Target, parvalbumin from Percomorphaceae fish: MSLTSILSAEAIEKAVKDCEAPDSFCCKKFFKLCGLSSKTPTEVRKAFQILDDDNSGYIDESELEFFLQRFDPAARKLTEAEIKKFISAADDSDGKIGVEKFQAMVLS

Starting binder, a 73-residue minibinder: QEELEELLMYTHRQIRRTRKKIKEIEKSGGGNGYILRILKKILKKLEIIDERLHEELIILREIEKFEREINNQ

The site lay mostly on target loops. It comprised an acidic stretch from D53 to E65, the aromatic ring of F66, the helical residues Q69 and R70, and a loop from D72 to K77. The binder's first helix ran from target P73 past F66 to the acidic stretch, while its second helix met the D72–K77 loop.

Nothing was measured in a laboratory: every structure and every verdict on a change came from computational prediction. Each variant was compared with its parent, the best design up to that point, and all changes were made in the binder.

The first variant was K20→R, on the first helix, where the lysine only grazed target Y58. The change was predicted to be advantageous. The arginine formed a salt bridge with target D60, and binder R13 came to rest against target D54. Arginine's longer reach and broad charged tip probably suited this acidic loop better, and the variant became the parent.

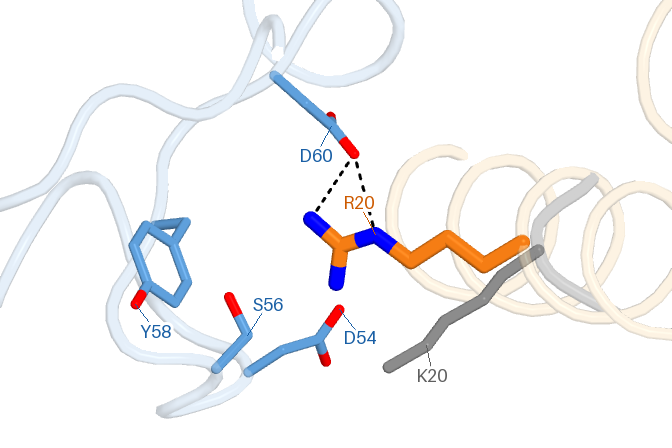
K20→R near target D54, S56, Y58 and D60, with the old side chain in gray, the new one in orange and target residues in blue. In every panel, a dashed line is a polar contact in that particular model; the text follows the consensus of the predictions, so the two can differ.

R16→Y replaced a first-helix arginine that formed salt bridges with target D53, D54 and E63 and lay against S62 and E63, though close to the like charge of R70. It was predicted to be damaging. The tyrosine hydrogen-bonded to target D53 and touched D54, S62 and E63, while binder R20 took over the bridges to D54 and E63. A neutral ring apparently could not replace a positive charge among these carboxylates, and R16 stayed.

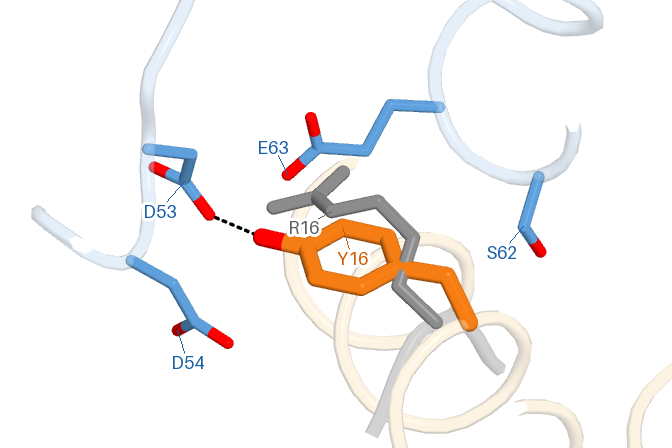
R16→Y among target D53, D54, S62 and E63.

H12→L and I15→M were made together on the first helix. Both original residues rested on target F66, and the histidine also touched and hydrogen-bonded to Q69. The pair was predicted to be severely damaging. Both replacements still reached target F66, but the Q69 contacts vanished and binder R13 lost its bridge to target D53. The missing hydrogen bond was a plausible cause, although this variant could not separate the two changes.

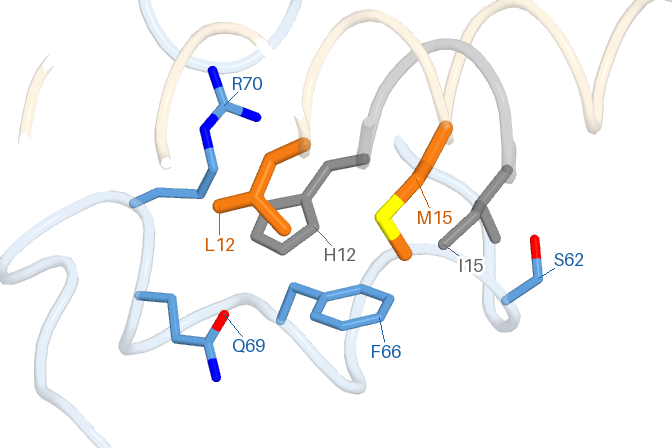
H12→L and I15→M with target S62, F66, Q69 and R70.

On the second helix, L57→F enlarged a residue that sat against target P73. This was predicted to be tolerated, with no clear gain. The phenylalanine covered target P73 and A74, suggesting that either hydrophobic side chain could serve on this small nonpolar patch. The parent kept its leucine.

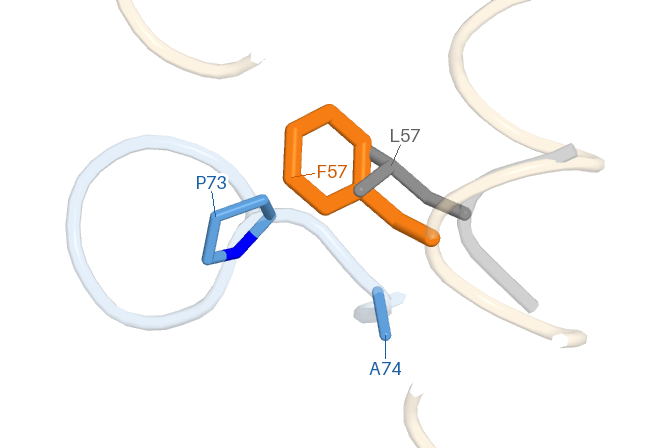
L57→F beside target P73 and A74.

E51→W, also on the second helix, replaced a glutamate that only brushed target K77. The change was predicted to be tolerated, leaving the design about level. The tryptophan found no lasting partner, and binder L8 lost touch with target P73. Position 51 seemed too peripheral for added bulk to help, and the change was not kept.

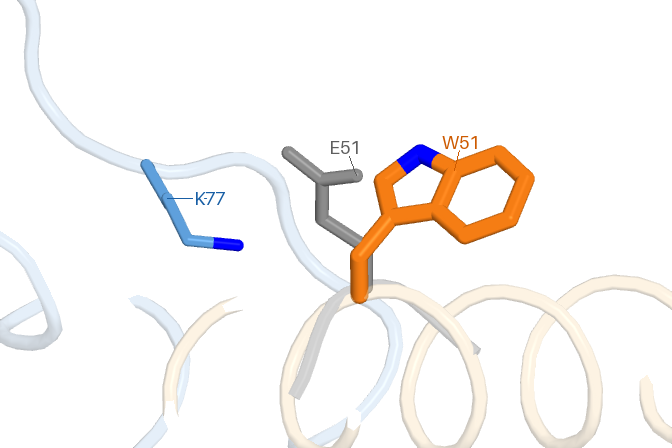
E51→W near target K77.

H12→V altered only the histidine that met target F66 and hydrogen-bonded to Q69. The effect was predicted to be severely damaging. Valine kept the contact with target F66 but none with Q69, and binder R13 slipped away from target D53 and D54. As with leucine, nonpolar contact alone seemed insufficient here, pointing to a need for a polar group that could reach target Q69.

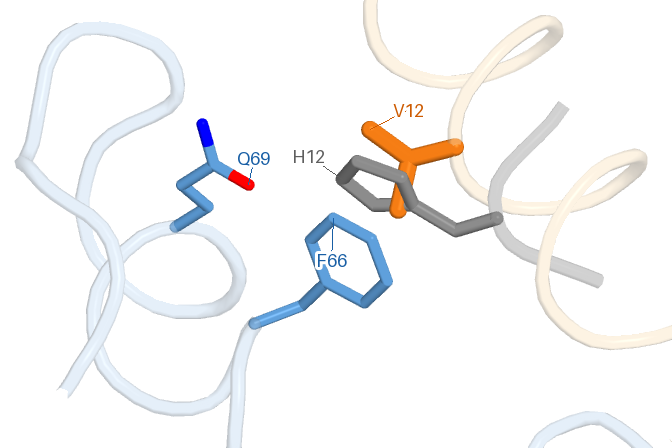
H12→V with target F66 and Q69.

Near the start of the first helix, E5→D shortened a side chain that lay against target P73. It was predicted to be damaging, and the glutamate stayed. Aspartate still touched the proline, although binder L8 no longer did. That contact had also disappeared without cost in E51→W, so the contacts did not readily explain the result.

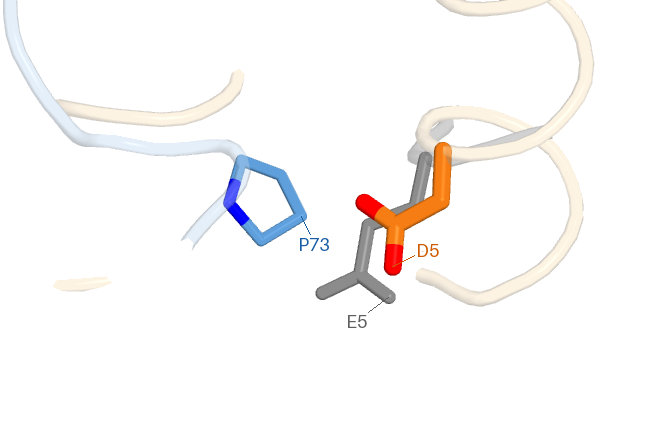
E5→D beside target P73.

R20→H removed the arginine that bridged to target D60. This change was predicted to be damaging. Histidine leaned on target Y58 and hydrogen-bonded to D60, while binder R16 exchanged its bridge with target D53 for one with D60. Taken with the earlier lysine, this suggested that position 20 benefited from both reach and a full positive charge, and R20 was retained.

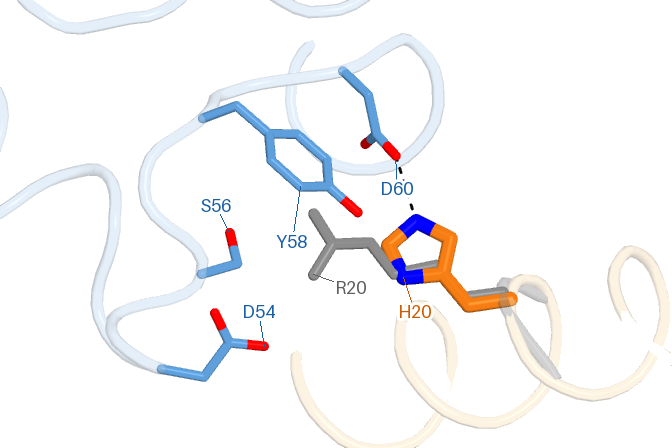
R20→H among target D54, S56, Y58 and D60.

H12→Q again replaced the histidine lying on target F66 and hydrogen-bonded to Q69. The substitution was predicted to be advantageous and was carried forward. Glutamine preserved both the F66 contact and the hydrogen bond, and binder R19 and R20 gained hydrogen bonds to the backbone of target S62 and Y58, respectively. The flexible amide may have satisfied Q69 while letting the helix settle more closely against the acidic loop.

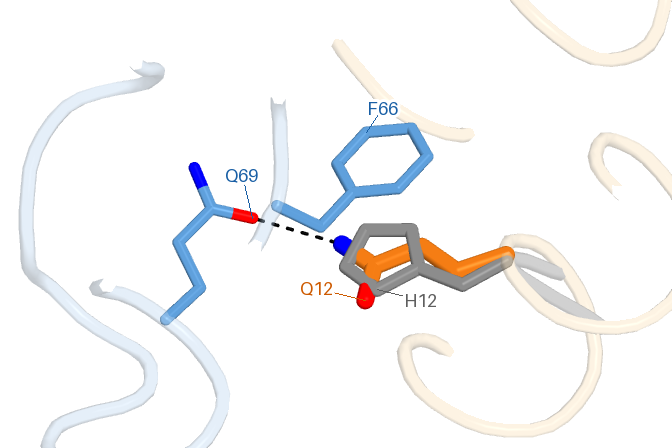
H12→Q with target F66 and Q69.

R19→M removed a first-helix arginine that touched target S62, hydrogen-bonded to its backbone and formed a salt bridge with E65. In this parent, the change was predicted to be severely damaging. Methionine turned to target F66 instead, binder Q12 lost its contact with that ring, and binder M9 moved from target R70 to P73. This parent may have depended on the arginine's polar contacts to hold the helix in position.

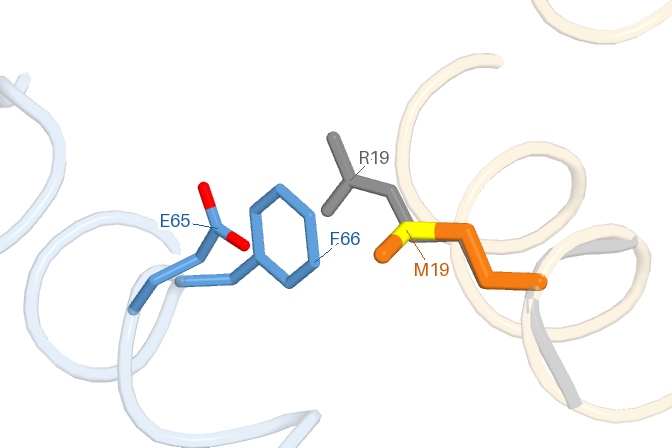
R19→M near target E65 and F66, with the old binder laid onto the new pose.

R19→E was combined with D50→N on the second helix. The arginine had engaged target S62 and E65, while the aspartate touched F66 and bridged to K77. Together they were predicted to be severely damaging. The new glutamate rested on target F66 near the like charge of E65, the asparagine had no stable contact, and the first helix shifted much as it had with R19→M. Repulsion and two lost salt bridges could all have contributed, so the separate cost of D50→N remained unknown.

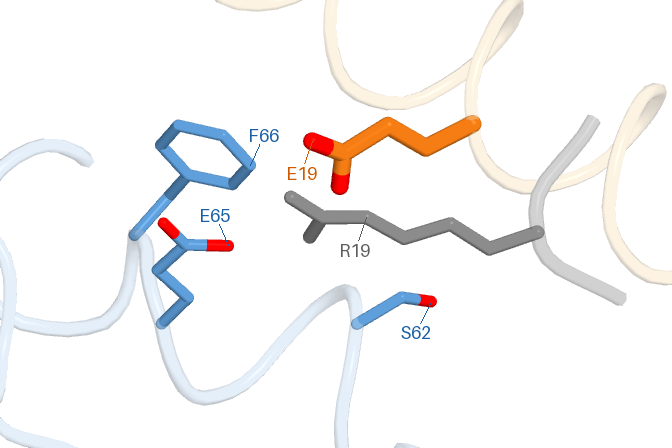
R19→E with target S62, E65 and F66.

M9→F and H54→Y placed a larger ring on each helix. The methionine had lain against target R70, and the histidine had touched A74 and hydrogen-bonded to the backbone of P73, A74 and A75. The combination was predicted to be advantageous and became the parent. Phenylalanine spanned target D53 and R70. Tyrosine kept the backbone bonds to target A74 and A75 and lay against both residues, while binder I58 also reached A74. Broader surface contact probably helped, but neither change could be credited alone.

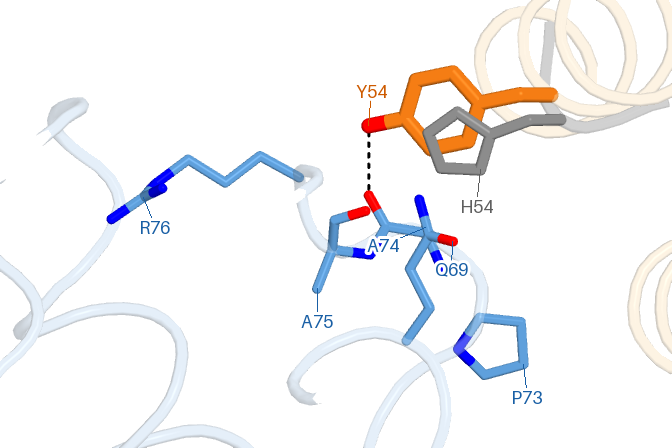
H54→Y with target Q69, P73, A74, A75 and R76.

In the new parent, E5→I was paired with R19→M, replacing the glutamate on target P73 and the arginine that engaged S62 and E65. The pair was predicted to be tolerated, without improvement, and was not adopted. Isoleucine kept the contact with target P73, methionine touched S62, and binder F9 moved from target D53 toward Q69 and P73. Given the earlier heavy cost of R19→M, either the new aromatic residues or the isoleucine may have made the arginine less necessary.

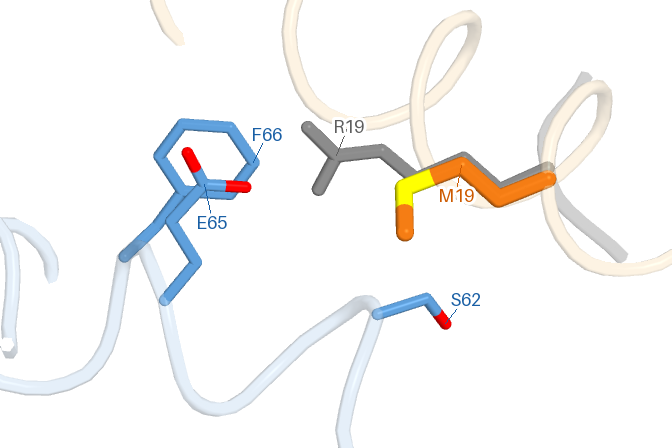
R19→M, from the variant with E5→I, near target S62, E65 and F66.

Another variant combined R19→M, again giving up the polar contacts with target S62 and E65, with E47→R at a second-helix position that had no consistent partner. It too was predicted to be tolerated, and the parent stood. Methionine touched target S62 while R47 bridged to E65, possibly standing in for R19. Since two different companions gave the same outcome, the parent's F9 and Y54 offered the simpler explanation, although R19→M was not tested alone in that background.

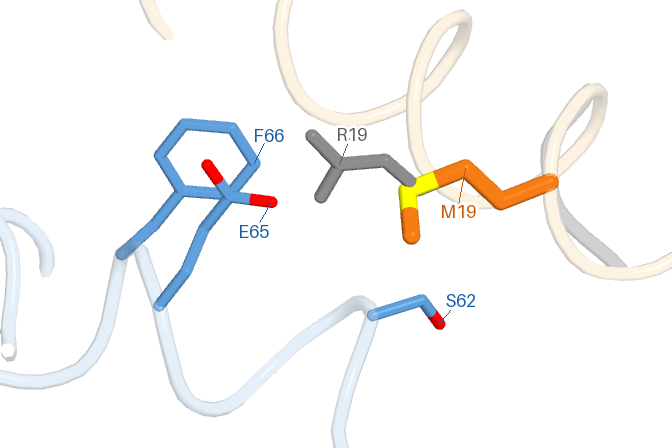
R19→M, from the variant with E47→R, near target S62, E65 and F66.

I59→R changed a second-helix residue that made no regular contact with the target. The prediction was that it would be tolerated, with little effect. The arginine found no partner either, so extra positive charge seemed of little use away from the target's acids. The isoleucine was kept.

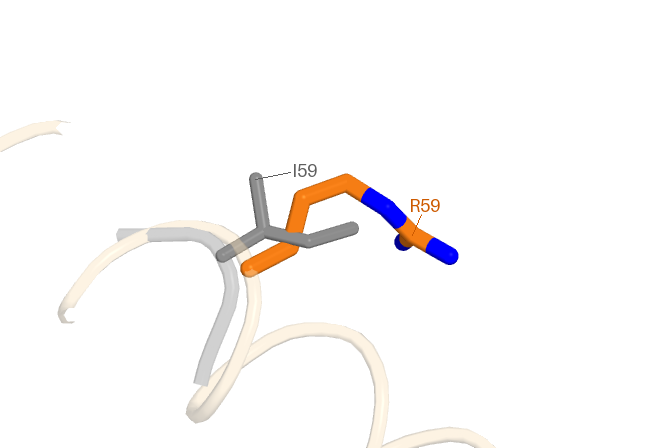
I59→R, with no target residue close enough to be drawn.

E5→I and E47→R were then combined with R19 intact, replacing one glutamate that lay on target P73 and another with no steady partner. They were predicted to be tolerated but no better than the parent, and were left out. Isoleucine sat on target P73, R47 bridged to E65, and binder F9 again shifted toward target Q69 and P73. The added bridge may have been redundant, since binder R19 already served E65.

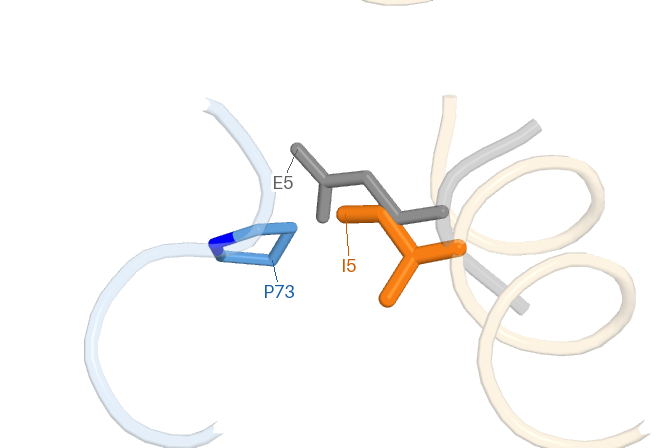
E5→I beside target P73.

Q12→G removed the side chain that rested on target F66 and hydrogen-bonded to Q69. It was predicted to be severely damaging. The complex could no longer be modelled with confidence, so no new contacts could be assigned. Glycine could supply neither interaction and may also have weakened the helix.

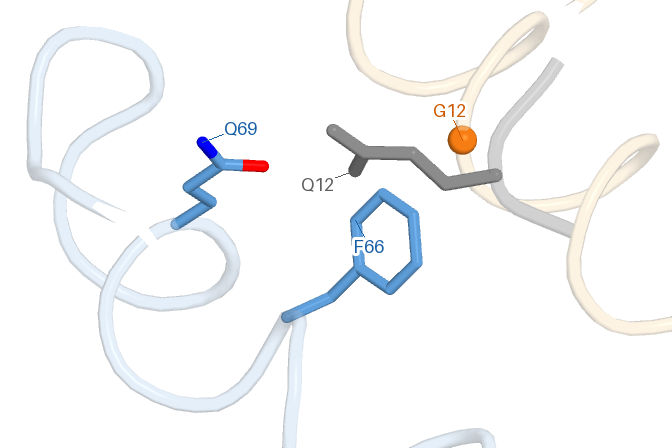
Q12→G with target F66 and Q69.

The best design overall carried M9→F, H12→Q, K20→R and H54→Y. Its interface was modelled with confidence and was predicted to be far better than that of the starting binder.

Final binder: QEELEELLFYTQRQIRRTRRKIKEIEKSGGGNGYILRILKKILKKLEIIDERLYEELIILREIEKFEREINNQ

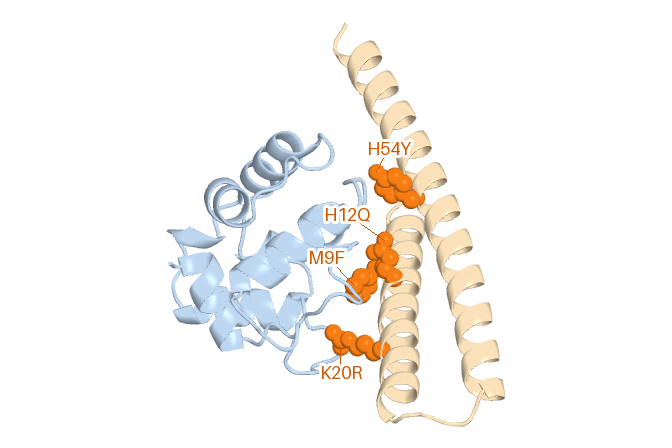
The final complex, with the target in pale blue, the binder in pale orange and the side chains that differ from the start as orange spheres.

Against this target, the predictions favored a first helix with a polar side chain at position 12, preferably glutamine, that lay on target F66 beside binder I15 and hydrogen-bonded to target Q69. They also favored arginines facing the acidic loop, especially binder R16 toward target D53, D54 and E63 and binder R20 toward target D60. Binder R13 and R17 added further bridges but were not varied. Binder R19, toward target S62 and E65, was the safest choice at its position, though methionine was tolerated in later combinations.

Around that core, the predictions favored the aromatic pair of binder F9, on target D53 and R70, and binder Y54, on target A74 and A75. Leucine or phenylalanine at 57 served to cover target P73, and binder D50 and R61 bridged to target K77 and D72. They disfavored nonpolar residues or glycine at 12, tyrosine at 16, histidine at 20, aspartate at 5, and glutamate at 19 combined with asparagine at 50. Added bulk or charge at positions 47, 51 and 59 brought no predicted gain.